A phenylalanine on a loop of the target, hydrogenase 3 maturation protease, was the landmark of this site, with hydrophobic side chains from the starting nanobody gathered around its ring. All structures and binding effects here are computed predictions, not experimental findings.

Target sequence: MNLQSTKLNSNSATNLVLTVGNSMMGDDGAGPLLAERMAQQPLVDWQVIDGGSAPENVVHRIRALQPTRLIIVDAADMELPPGEIRIIDPERIAEMFIMSTHNLPLNFLIDQLKEDIREVIFVGIQPTLVAFYFPMTDIVKQAVETLYQQLPLWQGDGGFSHL

Starting nanobody: EVQLVESGGGLVQPGGSLTLSCAASGFISDDYVMAWYRQAPGKKRELVAGIYGDGETYYMDSVKGRFTISRDNAKNSVYLQMNSLRAEDTAVYYCARIRLFGVPGPGNQHWGQGTLVTVSS

The predicted pose of the binder on its target:
Amino acid sequence: MNLQSTKLNSNSATNLVLTVGNSMMGDDGAGPLLAERMAQQPLVDWQVIDGGSAPENVVHRIRALQPTRLIIVDAADMELPPGEIRIIDPERIAEMFIMSTHNLPLNFLIDQLKEDIREVIFVGIQPTLVAFYFPMTDIVKQAVETLYQQLPLWQGDGGFSHL
Amino acid sequence: EVQLVESGGGLVQPGGSLTLSCAASGFISDDYVMAWYRQAPGKKRELVAGIYGDGETYYMDSVKGRFTISRDNAKNSVYLQMNSLRAEDTAVYYCARIRLFGVPGPGNQHWGQGTLVTVSS
């Protein structure tokens, strides 16, 4: 009886973006900005959930949508030029969880979601500055727009290099 | 290893002025954003002003036009000129050095110990 309560398989034949980050922390707002961008101008076959600083709290919502592809987006220090976008392998995510997640390591969340979701991809955006109350930098804002424009064209790793 | 020492705080009447100084024990190069934060009793620490290595500045709305941040890299110093002070400006003011590409926290962001500014009649 849970079927009618959701936009179920028509939405889960589609793609879901989970964003992680804190919009009050400069470029750590990259994920939230993508979520805002998608909410303002929705993409066919794409939905978004803003997980904020506590993405573990939205696992129930993710599972209810039954997506075939989940893309998790967060700012991550990859030691690359600002604005660079990379697919991050699960092993690297554990080493980086302290940078982006307050309560639960993202690798545990990813492992949990992979039990139900065919394709789970983690995308990092290289920040310039992450600091309390600083504005997001233009180069990171541009990276968010680049990612948004690539979503409707997404195949494989979305055309992005692995870290 | 970088130590930041603030000075210039004190008691001042509304409408008055103060200049805060922050001396760093190490270089403050173009790779660092320097900032002033403040924390009023019972409130969270908040950004007051920041200055990038290229000299661009940022101010919180409530201090725009009243406060001016500047830096002198040759003296490893950062300043906050505070004019037209109000009671709500009462707080402990902290100098911060923030490394570009860094995540806030130990090692990437350094804090001073603070200097108290009291604005009272």

Numbering runs sequentially along each chain, not by an antibody scheme. That phenylalanine, target F134, met binder V33, A35, L47 and I98, while target L129 met binder V33, Y52, I98 and L100. Binder Y37 hydrogen-bonded to the backbone of target F132, and binder F101 paired backbone to backbone with target T128. Each mutant was made from the baseline, meaning the best design so far, and every substitution was in the binder.

Against the baseline, the A35I mutant lost on predicted affinity. The CDR1 alanine had rested against target F134, and with isoleucine no reliable binding pose emerged. The space beside the ring may have been too tight for a branched side chain.

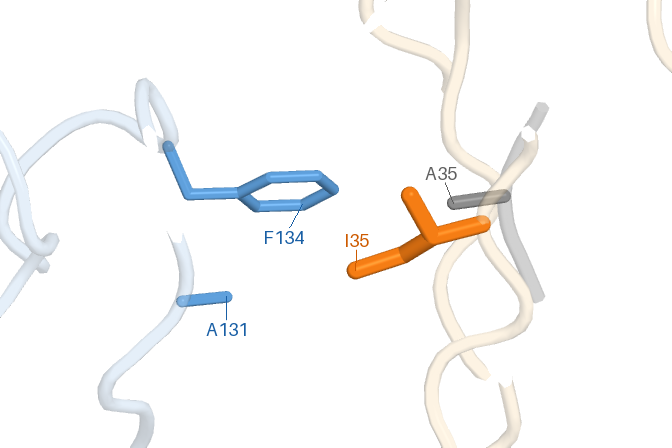
A35I beside target A131 and F134, with the old side chain in gray, the new one in orange and target residues in blue. Here and below, any dashes link polar atoms that lie close in one sampled model; a bond that most other predictions lack is treated as absent in the text.

Carrying V33I, the nanobody was probably a weaker binder than the baseline. This CDR1 valine had bridged target L129 and F134, and the mutant could not be placed with confidence. Isoleucine is also hydrophobic and only one carbon larger, which suggests a problem of fit.

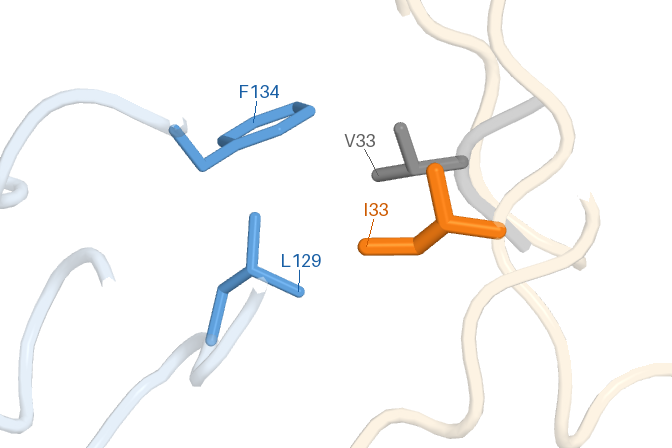
V33I with target L129 and F134.

Y58R appeared detrimental to predicted binding. The CDR2 tyrosine had lain against target P135, whereas arginine gave no dependable pose. Aromatic rings stack well on proline, and a flexible, charged chain may have been a poor replacement.

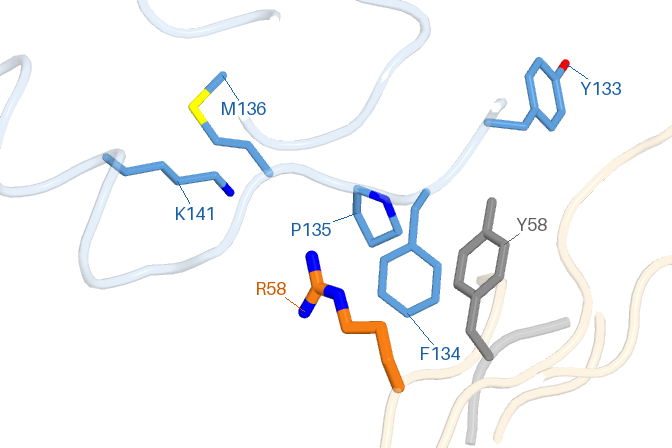
Y58R with target Y133, F134, P135, M136 and K141.

For Y58N, the predicted binding outlook was likely negative. The complex again became uncertain, perhaps because a short amide offered target P135 little of the broad face that tyrosine had.

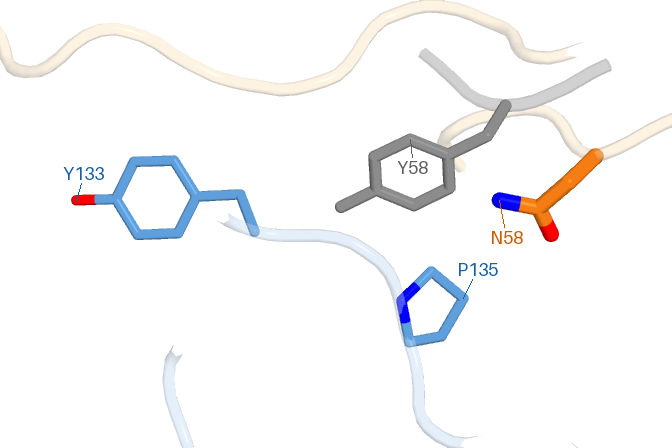
Y58N beside target Y133 and P135.

With L100T, G102V and P104Y, the nanobody was expected to bind less tightly. In CDR3, L100 had contacted target L129, G102 had grazed target V130, and P104 had sat against target M25 and V130. No trustworthy pose remained, and the loss could not be assigned to any one substitution.

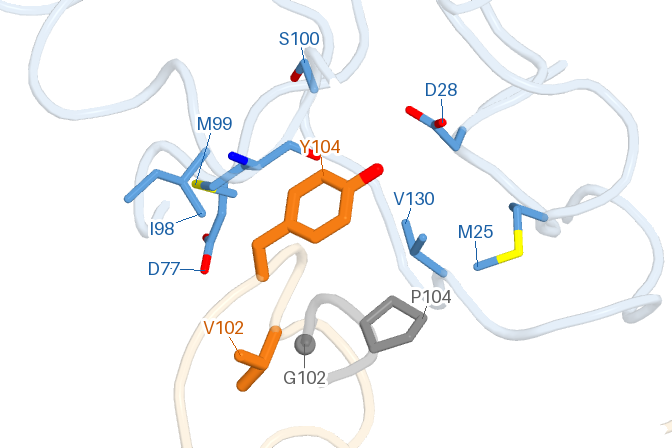
P104Y and G102V laid onto the earlier design's pose, near target M25, D77, M99 and V130.

The single mutant G102V fell behind the baseline on predicted affinity. Glycine had only brushed target V130, yet valine left the binding mode unresolved. The loop may have needed glycine's small size or its unusual backbone freedom.

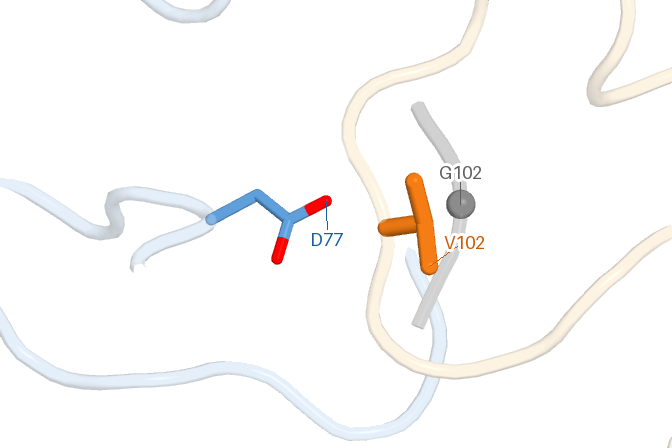
G102V laid onto the earlier design's pose, beside target D77.

Carrying N108Y, the nanobody was predicted to be a stronger binder, and it became the baseline. The CDR3 asparagine had made no lasting contact with the target. Tyrosine both leaned on target V130 and hydrogen-bonded to its backbone, so its longer reach plausibly put an idle position to work.

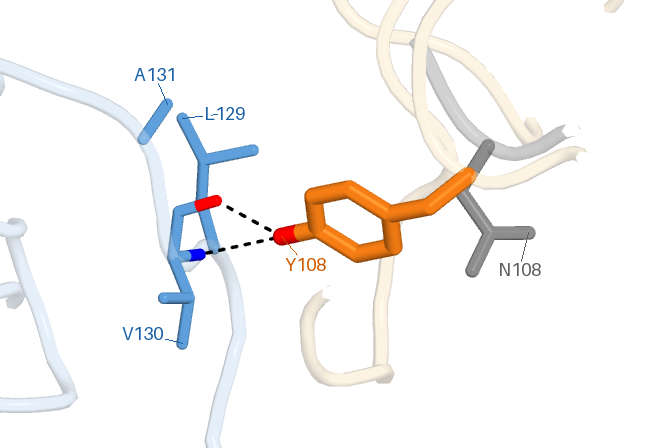
N108Y with target L129, V130 and A131.

Together, L100S, F101I and P104R appeared harmful to modelled binding. Serine only skimmed target T128 and L129, where leucine had packed. Isoleucine contacted target D77 and T128, but lost target P82 and the hydrogen bonds to target Q126 and T128. Arginine traded proline's contact with target V130 for a glancing one with target D77. Any of these losses could have mattered.

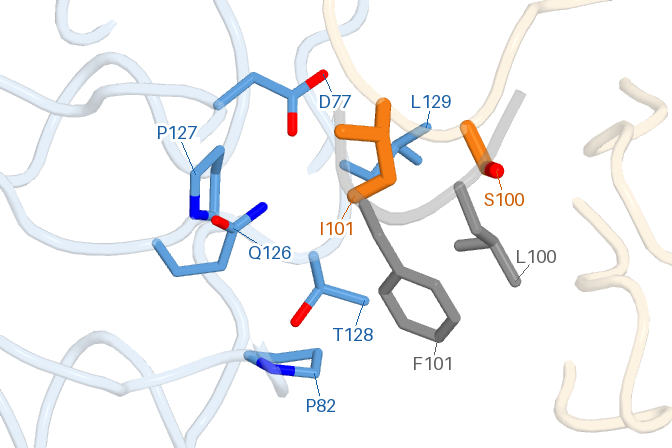
F101I and L100S with target D77, P82 and Q126 through L129.

The predicted binding outlook for Y58F, F101V and V103W was strongly negative. Phenylalanine preserved a ring at the position facing target P135, valine replaced the residue paired with target T128, and tryptophan added bulk where V103 had lightly touched target A75, D77, P127 and V130. Crowding was possible, but without a credible pose the cause stayed open.

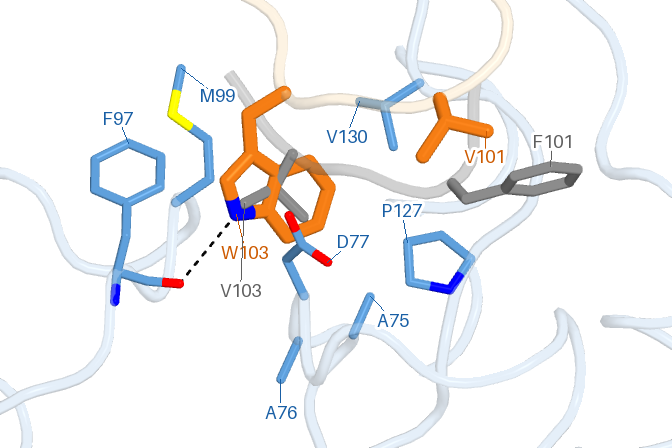
V103W and F101V near target A75, D77, M99, P127 and V130.

With L100R, G102A and P104R, the nanobody was expected to bind far less tightly. Charged side chains replaced the leucine on target T128 and L129 and the proline on target V130, and the loop lost a glycine. No convincing complex formed in the model, and these effects could not be separated.

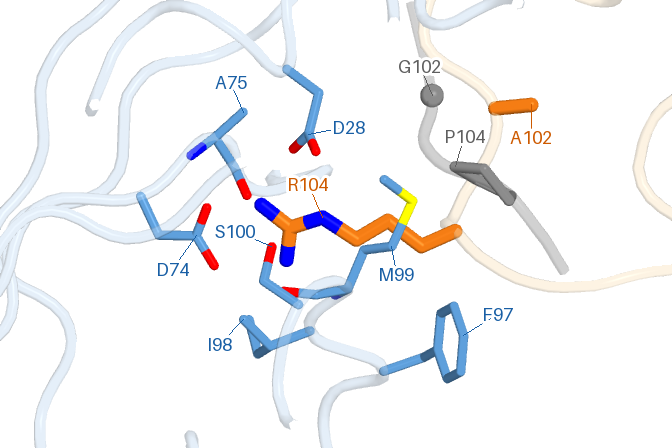
P104R and G102A laid onto the earlier design's pose, near target D28, D74, F97 and M99.

Against the baseline, the F101A mutant won on predicted affinity, and the substitution was kept alongside N108Y. Alanine gave up target P82 and the hydrogen bond to target Q126, but held the backbone pairing with target T128 and nestled against target P127 and T128.

The neighbours changed too. Binder Y108 and the backbone of binder G102 gained hydrogen bonds to target D77, while binder P104 and Y108 let go of target V130. Removing the ring may have let CDR3 settle toward the aspartate, whose carboxylate is a good hydrogen-bond acceptor.

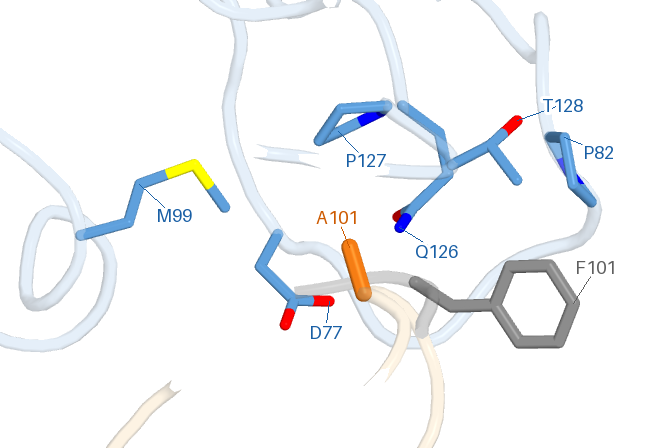
F101A with target D77, P82, M99 and Q126 through T128.

Carrying R99E, the nanobody was predicted to be a much weaker binder. The CDR3 arginine had just reached target D77, whereas glutamate only grazed target L129, and binder Y108 lost its hydrogen bond to that aspartate. Charge repulsion may have contributed, as may the loss of arginine's support for the loop's shape.

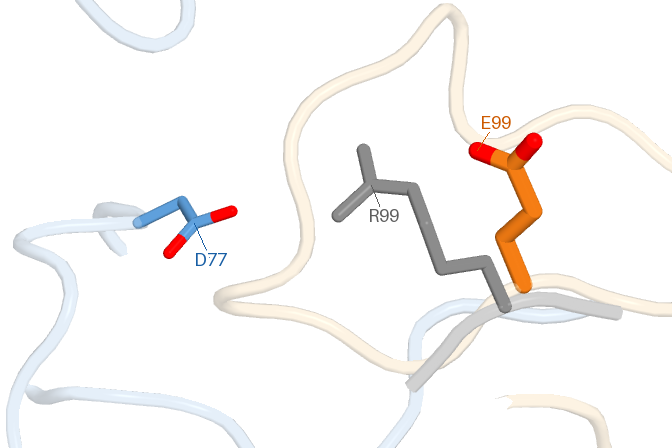
R99E beside target D77.

D31L appeared inconsequential for predicted binding and was not kept. Neither side chain at this CDR1 position engaged the target steadily, which probably explains why so different a chemistry mattered so little.

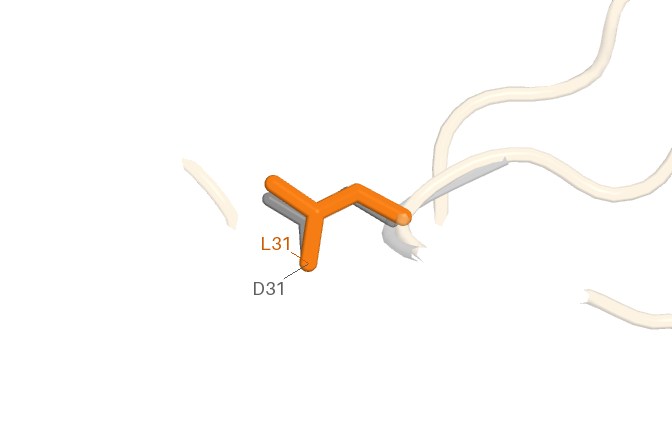
D31L, with no target residue close enough to be drawn.

For Y58H, V103T and Q109M, the predicted binding outlook was likely positive, and all three entered the baseline. Histidine kept a flat ring on target P135, and binder position 103 had no stable contact before or after. Methionine settled onto target A131, where glutamine had only skirted target A131 and F132. That added hydrophobic contact was a plausible contributor, but no mutant isolated it.

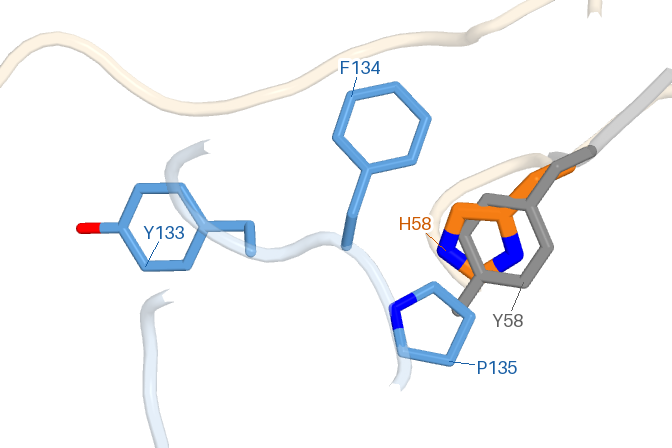
Y58H with target Y133, F134 and P135.

With A101N, the nanobody was expected to bind much less tightly. The backbone pairing with target T128 survived, but the packing against target P127 and T128 did not. Binder G102 and Y108 lost their hydrogen bonds to target D77, and Y108 left target M99 and bonded to the backbone of target V130. Binder T103 came to rest on target D77. The larger, polar side chain seemed to undo the arrangement that alanine had allowed.

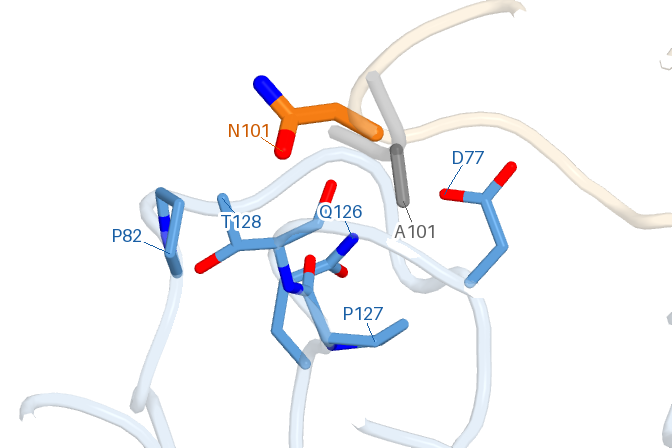
A101N with target D77, P82 and Q126 through T128.

The G102N mutant lost heavily to the baseline on predicted affinity. Asparagine retained the backbone hydrogen bond to target D77, and added contact with target E79 and a hydrogen bond to the backbone of target L80. The contacts did not explain the loss, though strain from replacing glycine was one possibility.

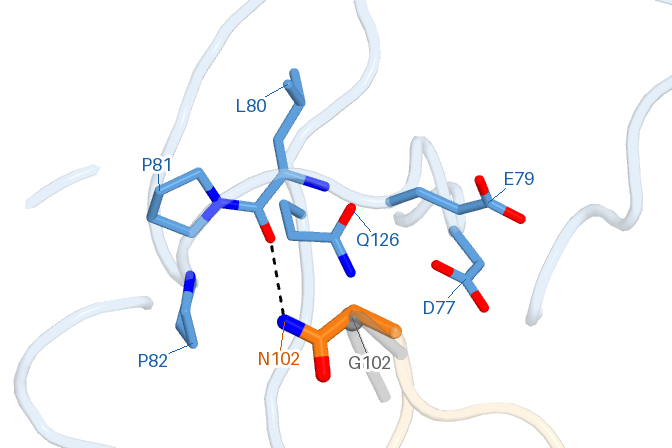
G102N with target D77, E79 through P82, and Q126.

Carrying R99I, the nanobody was modelled as a far weaker binder than the baseline. Neither arginine nor isoleucine held a steady target contact here, so the interface offered no direct explanation. Since both an acidic and a neutral replacement fared badly, arginine may have helped organize CDR3 or supplied a useful positive charge.

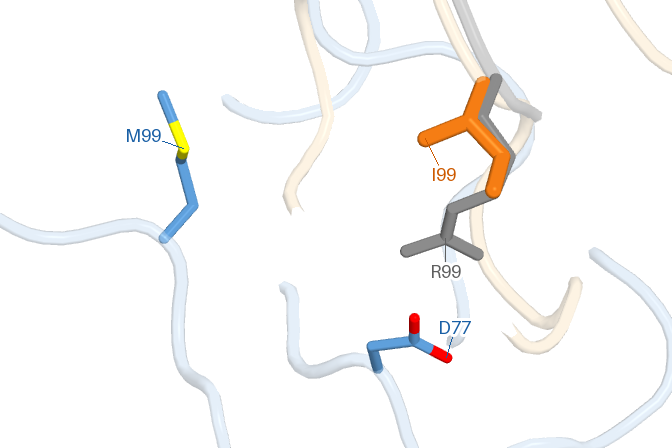
R99I beside target D77 and M99.

In combination, G50Y, G102E and T103H appeared highly detrimental to predicted binding, and no reliable pose emerged. G50 in CDR2 had lain just within reach of target F134, G102 had bonded to target D77, and T103 had lacked a steady partner. Tyrosine may have crowded the ring, or glutamate repelled the aspartate, but neither was tested alone.

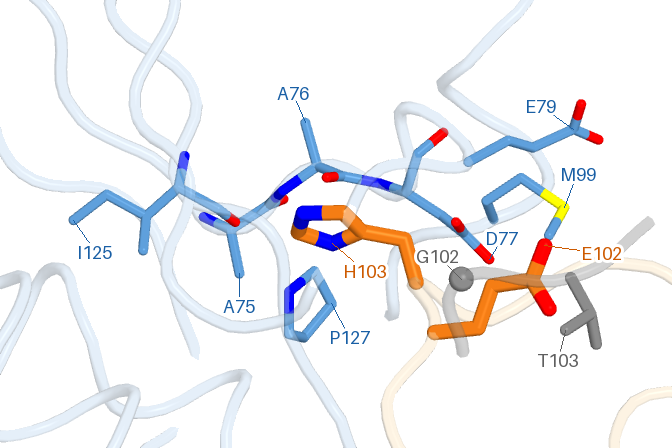
G102E and T103H laid onto the earlier design's pose, near target D77, E79, M99 and P127.

The best design overall carried Y58H, F101A, V103T, N108Y and Q109M. It was predicted to bind far better than the starting nanobody, with moderate confidence in the modelled interface.

Final nanobody: EVQLVESGGGLVQPGGSLTLSCAASGFISDDYVMAWYRQAPGKKRELVAGIYGDGETHYMDSVKGRFTISRDNAKNSVYLQMNSLRAEDTAVYYCARIRLAGTPGPGYMHWGQGTLVTVSS

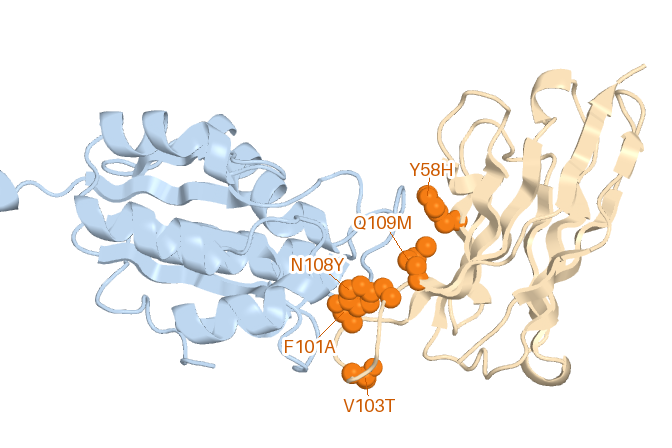
The whole final complex, with the target in pale blue, the binder in pale orange and side chains that differ from the start as orange spheres.

If you are designing against this site, the predictions favor a snug hydrophobic surface around target L129 and F134, built from binder V33, A35, L47, Y52, I98 and L100, with Y37 bonding to the backbone of target F132. They also favor a ring at binder position 58 against target P135, and a tyrosine at 108, which ended up bonding to target D77 and lying against target M99 and V130. Methionine at binder position 109 may help cover target A131.

In the middle of CDR3, the predictions favor small residues: alanine at 101, paired with the backbone of target T128, and glycine at 102, bonding to target D77. They argue against extra bulk at binder positions 33 and 35, arginine or asparagine at 58, asparagine at 101, and replacing G102 or R99, however little those two seem to touch.